Tuning a minibinder against a DUF3060 protein

The starting design is a 65-residue minibinder that lays two helices across the strands and loops of its target, a DUF3060 domain-containing protein.

Target: MHWRTVAGSLATCVVTIAVTPAAPSPAAHAKNGDTHVIGEGIQQTLDCNDATLVVNGTRNYVNALGNCWAVTVMGSGNTIIADSVTHDITVYGYDETVFFHNGAPVLWDRGRELGMVNRLQQVPA

Starting design: DTDFLRRILRPLKIFYVAVRDIIEYAKKTGDLDQAAEDFKMAVDNFVSEIASLIRARLRKELEKQ

In silico complex, binder last:
């Protein structure tokens, strides 16, 4: 996976920070590692902080502020609105929507390869 | 139940493609630790999708009572 290779290299410090995805933290920040949104029906606004946003689940809605290095979506029915994406958007699933305002990421729609429908589009702010 | 089996096939296909990408990543980079982490994420997604389908099916069965 092309985006994970880059994220893996940048995420060497993440292992030392045992950030729990279920923690009731006031901010899910993408500092020196990836930000994970895992669940069903989560609505969240967060800052990607130049890292990878990973959304894994069902019918989640994520407003990703700032710049995301990459966006990876797994599951079904998720919606991501991103201010900016630099490297790639990779979707493993169906009925996913990833809109981004700025950037020129490579779009990897693995669901489309399987005959599934996703919407990966640049849209006006 | 043909419809239920068809619905399970979608997450299974997604899991296959994710694992294929993970294997290619591992071959290209030799980064087995990241590959294992990626595999765990793909498994977690697959299990969650299946569990969601099972809950939906069981809910329908309870409504018949």
């Amino acid at each position: 996976m092309h985006w994970r290779t880059v994220a893996g290299s940048l995420a060497t410090c993440v292992v030392t920070i045992a950030v729990t995805p279920a923690a009731p933290s006031p901010a899910a920040h993408a500092k020196n590692g990836d930000t994970h949104v895992i669940g069903e029906g989560i609505q969240q606004t967060l800052d990607c902080n130049d890292a990878t946003l990973v959304v894994n689940g069902t019918r989640n809605y994520v407003n990703a502020l700032g710049n995301c290095w990459a966006v990876t979506v797994m599951g079904s029915g998720n919606t991501i609105i991103a201010d900016s994406v630099t490297h790639d958007i990779t979707v493993y699933g169906y009925d996913e929507t990833v809109f981004f305002h700025n950037g020129a990421p490579v779009l990897w729609d693995r669901g489309r390869e399987l005959g599934m429908v996703n919407r990966l589009q640049q849209v006006p702010a | 139940d043909t419809d239920f089996l068809r619905r399970i096939l979608r997450p299974l296909k997604i899991f296959y493609v994710a694992v294929r990408d993970i294997i290619e990543y591992a071959k290209k980079t030799g980064d087995l630790d990241q590959a294992a982490e990626d595999f765990k994420m793909a498994v977690d997604n697959f299990v969650s999708e299946i569990a969601s389908l099972i809950r939906a099916r069981l809910r329908k069965e309870l409504e018949k009572q």

On the binder's first helix, I14, V17 and A18 gather around target Y92, while D21 pairs with target R110. On the second, M41 and N45 rest against target M74, and R55 pairs with target E40.

All structures and outcomes here are computer predictions, not measurements. Each variant is made from the best design so far, called the parent, and edits always name binder residues.

Problem: Q34, on the second helix, only grazes target R4 and G8. How does Q34S alter recognition of the target?

Solution: Predicted recognition is essentially unchanged, and the parent stays. Serine makes no steady contact, and the binder shifts, parting I22 from target M1. The glutamine probably contributes little in this pose.

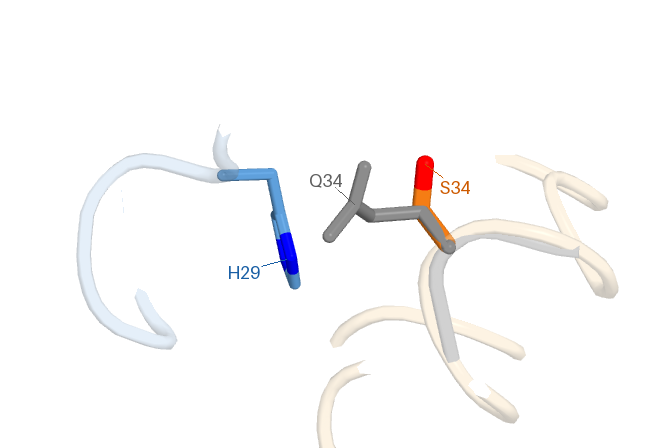
Q34S near target H29, with the parent laid onto the new pose; the old side chain is gray, the new one orange and target residues blue. Only one of the repeated predictions is pictured each time, with dashes for its possible hydrogen bonds; the text goes by what most predictions agree on, which may be fewer bonds.

Problem: On the second helix, E37 has no lasting contact, while M41 lies against target V54 and M74. Does E37K+M41L bind more tightly than the parent?

Solution: Yes, it is predicted to bind far more tightly, and it becomes the parent. L41 keeps target V54 and adds a backbone hydrogen bond with target N56, while K37 stays free. The binder shifts, bringing I14 to target G75 and Y16 to target L114. Branched leucine may seat the helices better, though the charge reversal could also matter.

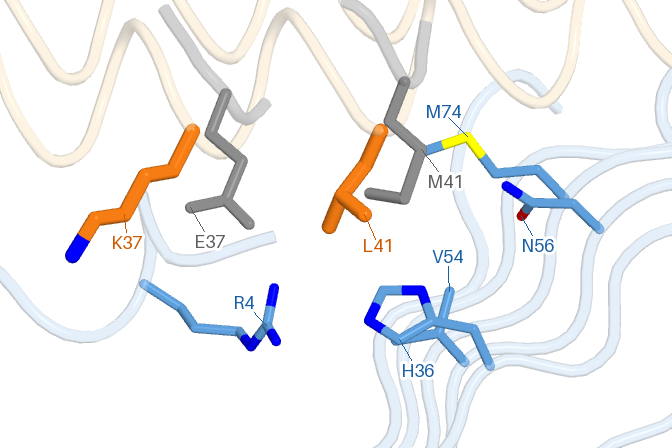
E37K+M41L with target R4, H36, V54, N56 and M74.

Problem: First-helix R10 touches target Y94 and forms a salt bridge with target D95. Second-helix S48 brushes target I38, G39 and G57. Does R10K+S48N affect binding?

Solution: It seems to: modelled binding weakens, so both edits are dropped. K10 touches target Y94 and M116 but lacks the salt bridge, and N48 finds no partner. Binder I14 also leaves target G75 and Y94. The lost charge pair and packing could both contribute.

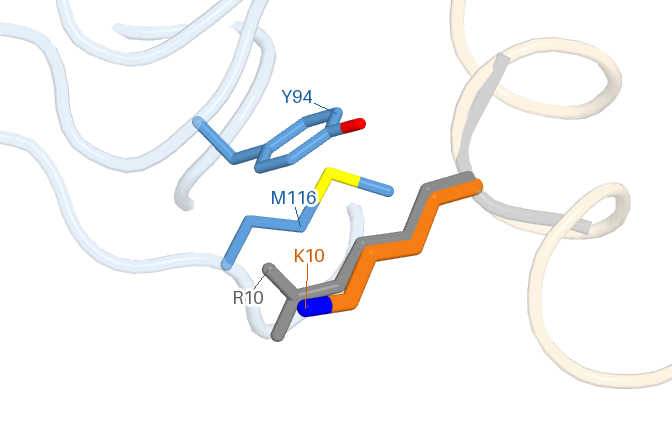
R10K with target Y94 and M116, the parent laid onto the new pose.

Problem: In this parent, Q34 has no steady hold on the target. Is the Q34R version a better binder?

Solution: No, it is predicted to be poorer, and the parent stays. R34 gains packing against target H29 and a salt bridge with target D34, but several first-helix contacts rearrange, including the loss of I14 against target G75. Those changes may outweigh the new charge pair.

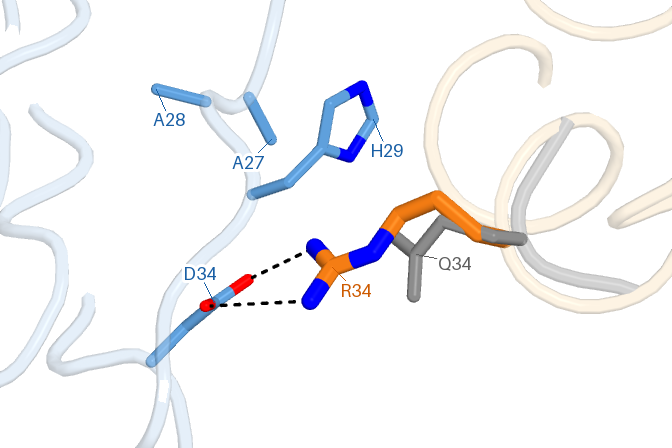
Q34R with target A27, A28, H29 and D34, the parent laid onto the new pose.

Problem: First-helix D21 lies against target Y92, hydrogen-bonds to it and pairs with target R110. Second-helix R55 pairs with target E40. Does D21L+R55E give better affinity?

Solution: No, expected affinity is far poorer, and the variant is discarded. It has no reliable pose from which to read contacts. Plausibly, leucine cannot replace the aspartate's polar bonds, and E55 would repel target E40.

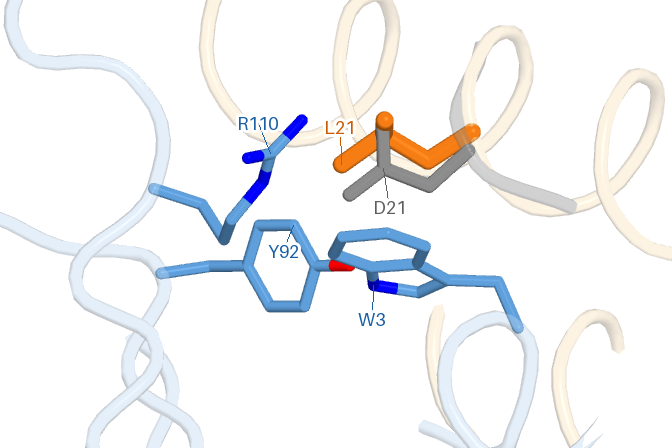
D21L with target W3, Y92 and R110, the variant laid onto the parent's pose.

Problem: First-helix A18 touches target Y92, and second-helix S48 skims target I38, G39 and G57. How does A18R+S48I alter recognition?

Solution: Predicted recognition improves, making this the new parent. In a shifted pose, R18 lies against target M74 and Y92 and hydrogen-bonds to the tyrosine, while I48 covers target G39 and G57. Glycines leave room for a neighbouring side chain, so both larger residues may be filling spare space, though their contributions cannot be separated.

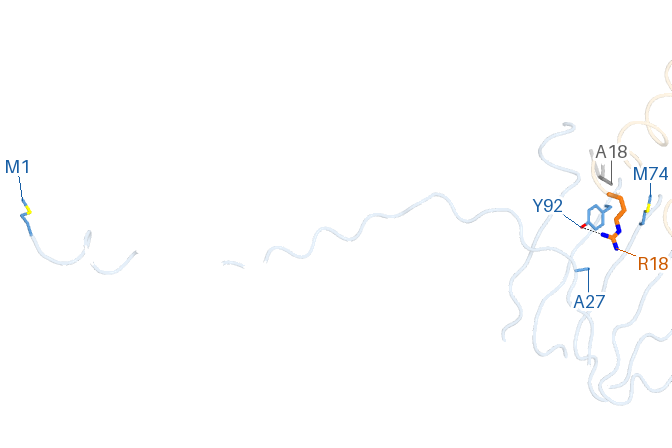
A18R with target M1, A27, M74 and Y92.

Problem: D21 still holds target Y92 and R110, and I48 now covers target G39 and G57. Does D21F+I48K bind more tightly than the parent?

Solution: No, computed binding is far weaker, and neither edit is kept. No trustworthy pose emerges. Phenylalanine cannot form the aspartate's salt bridge, and lysine would bring a charge to the glycine patch, so either could be responsible.

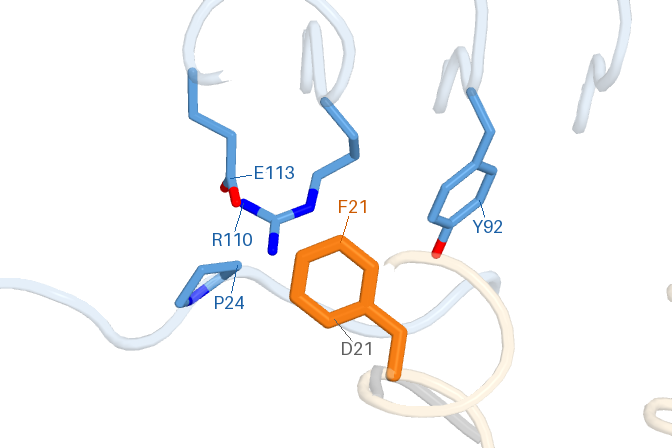
D21F with target P24, Y92, R110 and E113, the variant laid onto the parent's pose.

Problem: On the second helix, E49 touches target G75 and hydrogen-bonds to target S76, while R55 pairs with target E40. Does E49R+R55K affect binding?

Solution: It seems to: predicted binding weakens sharply, and the parent stays. R49 trades the old contacts for a hydrogen bond to target Y94, and K55 loses the salt bridge. Binder A42, N45 and I48 each lose a contact too, suggesting that the edits together loosen the second helix.

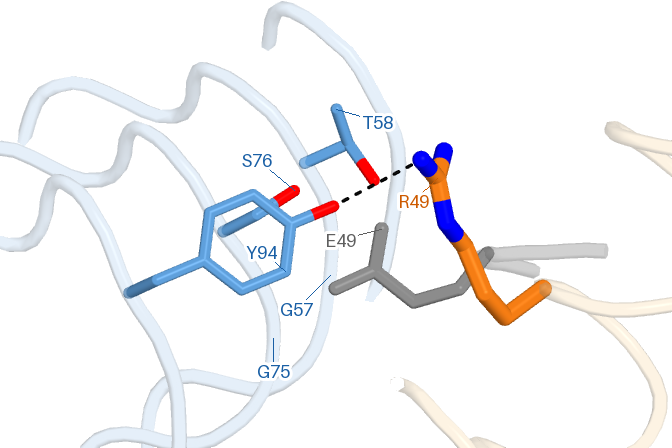
E49R with target G57, T58, G75, S76 and Y94.

Problem: On the first helix, V17 nestles against target Y92 and L114, and Y25 against target P26 and H29. Does V17K+Y25E give better affinity?

Solution: No, modelled affinity is poorer, so the pair is dropped. K17 keeps the valine's partners and forms a salt bridge with target E113, but binder R20 loses its own bridge to that residue. K17 also sits near positively charged target R110, and E25 has no steady contact. Repulsion and lost aromatic packing are both possible costs.

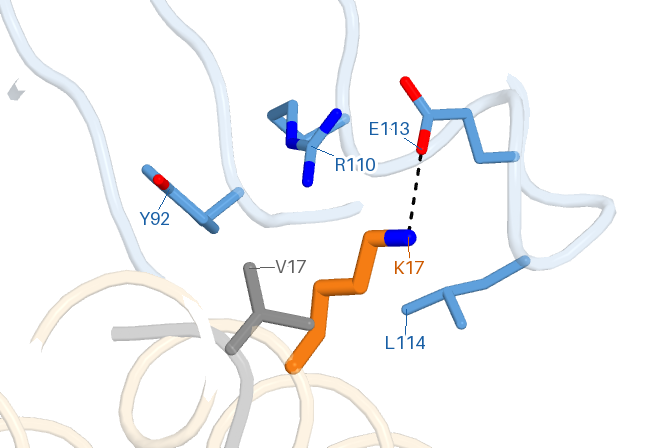
V17K with target Y92, R110, E113 and L114.

Problem: First-helix I14 sits among target M74, Y92, G93, Y94 and M116. Second-helix N45 touches target N56 and M74 and hydrogen-bonds to the backbone of target G57. How does I14V+N45L alter recognition?

Solution: Predicted recognition worsens greatly, and the parent stays. The variant cannot be placed with confidence. Valine would probably underfill the greasy patch, and leucine's side chain cannot hydrogen-bond, but which matters more is unknown.

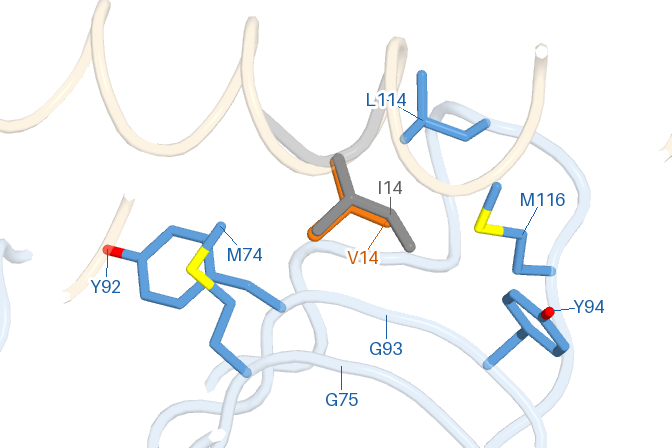
I14V with target M74, Y92, Y94 and M116, the variant laid onto the parent's pose.

Problem: V17 touches target Y92 and L114, while its first-helix neighbour R18 lies against target M74 and Y92 and hydrogen-bonds to the latter. Does V17I+R18K bind more tightly?

Solution: No, it is predicted to bind less tightly and is set aside. Both positions keep their packing partners, but K18 lacks the hydrogen bond, and binder Y25 leaves target H29. The missing bond is a plausible cause, although isoleucine's extra bulk cannot be excluded.

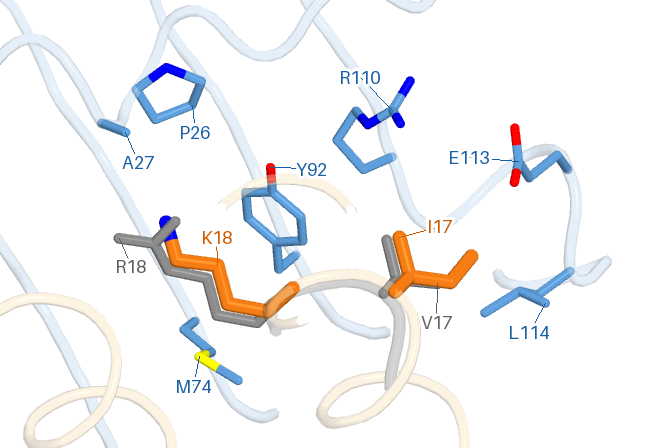
V17I+R18K with target M74, Y92, R110 and L114.

Problem: The ring of first-helix Y25 rests on target P26 and H29. Does Y25E alone affect binding?

Solution: It seems to: computed binding weakens, so tyrosine stays. E25 only grazes target S25 and P26. A broad aromatic face probably suits the proline and histidine rings better than a flexible acid does, which may also help explain the V17K+Y25E result.

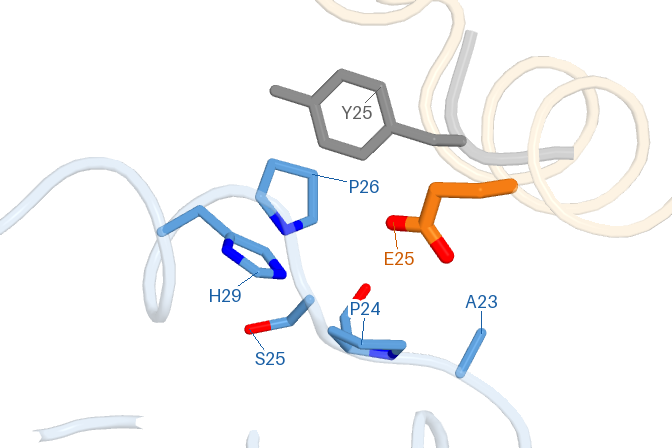
Y25E with target S25, P26 and H29.

Problem: First-helix R18 engages target M74 and Y92, and second-helix A42 touches the same methionine. Is the R18W+A42M version a better binder than the parent?

Solution: No, it is predicted to be far poorer and is discarded. W18 keeps both partners without the hydrogen bond, and M42 makes no lasting contact. The pose shifts, taking binder I14 off target M74 and Y94. The added bulk may keep the helices from settling as before.

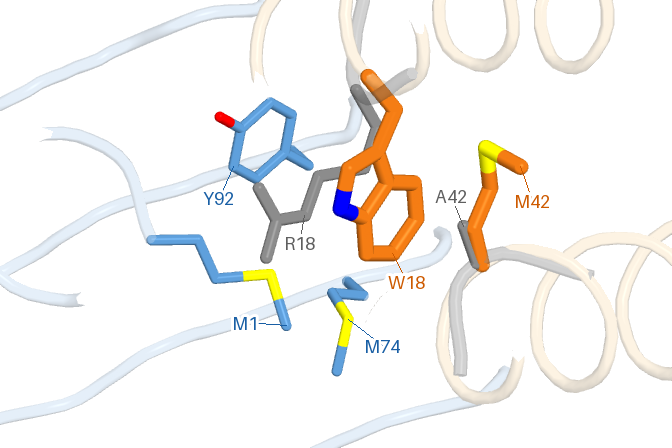
R18W+A42M with target M1, M74 and Y92, the parent laid onto the new pose.

Problem: Second-helix E49 reaches target G75 and hydrogen-bonds to both the side chain and backbone of target S76. Does E49D give better affinity?

Solution: No, expected affinity is far poorer, and the parent stays. D49 merely brushes target G57, T58 and G75. Aspartate has the same charge but is one carbon shorter, which suggests that reach matters here.

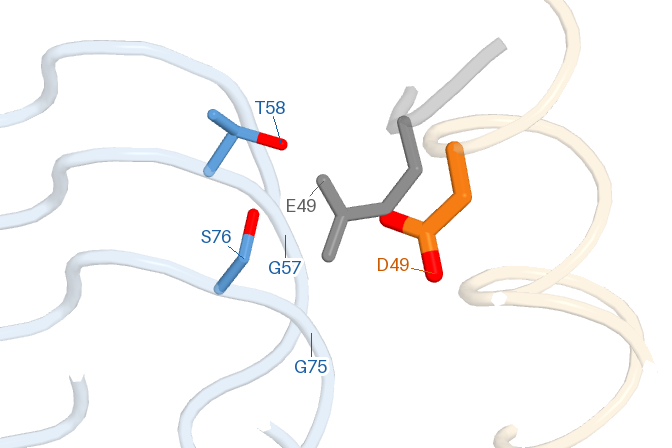
E49D with target G57, T58, G75 and S76.

Problem: The parent still has E49 against target G75 and bonded to target S76. How does E49M alter recognition?

Solution: Predicted recognition improves, and this variant becomes the parent. M49 lies against target G75 and Y94. The bonds to target S76 disappear, as does one from binder S52 to target E40. Methionine likely offers enough reach and better nonpolar packing, without the cost of partly burying a charge.

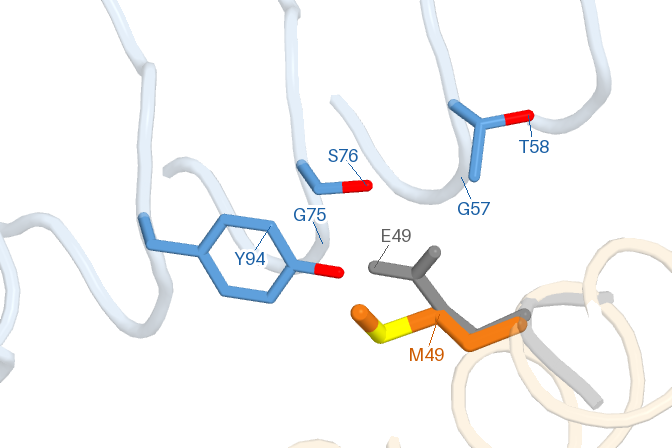
E49M with target G57, T58, G75, S76 and Y94.

Problem: On the second helix, Q34 now touches target H29, while V43 has no steady target contact. Does Q34R+V43I bind more tightly than the parent?

Solution: No, it is predicted to bind about as tightly, so the parent stays. R34 forms a salt bridge with target D34, and I43 remains out of contact. Target H29 gains a hydrogen bond from binder Y25 but loses one with binder D38. The gains and losses may simply cancel.

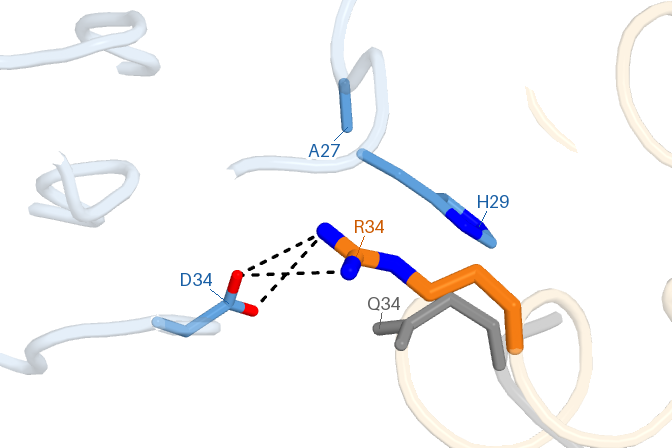
Q34R with target A27, H29 and D34.

The best design overall carries A18R+E37K+M41L+S48I+E49M. It has a confidently modelled interface and is predicted to bind far better than the starting design.

Final design: DTDFLRRILRPLKIFYVRVRDIIEYAKKTGDLDQAAKDFKLAVDNFVIMIASLIRARLRKELEKQ

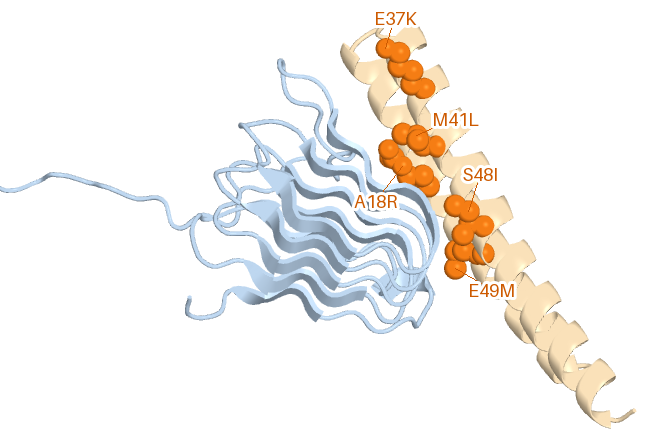
The whole final complex, with the target pale blue, the binder pale orange and side chains that differ from the start as orange spheres.

The predictions favor a first helix that covers the nonpolar patch around target M74, Y92, Y94, L114 and M116 with branched side chains at binder positions 14 and 17. Beside them, R18 and D21 both hydrogen-bond to target Y92, D21 pairs with target R110, and aromatic Y25 covers target P26 and H29. On the second helix, they favor leucine at 41, a small residue at 42, a hydrogen-bonding N45, a nonpolar residue at 48 and arginine at 55 facing target E40. Position 49 does best with a long, nonpolar side chain reaching target G75 and Y94. The preferences at 25 and 49 rest on single edits, while the others come from paired edits and are less certain.

The same predictions argue against shortening 14 or 49, making 21 or 45 hydrophobic, crowding 18 and 42, putting an acid at 25, or placing like charges opposite target R110 and E40. An added salt bridge, as at position 34, is not enough by itself: the favored designs improve their packing while keeping the polar bonds around target Y92.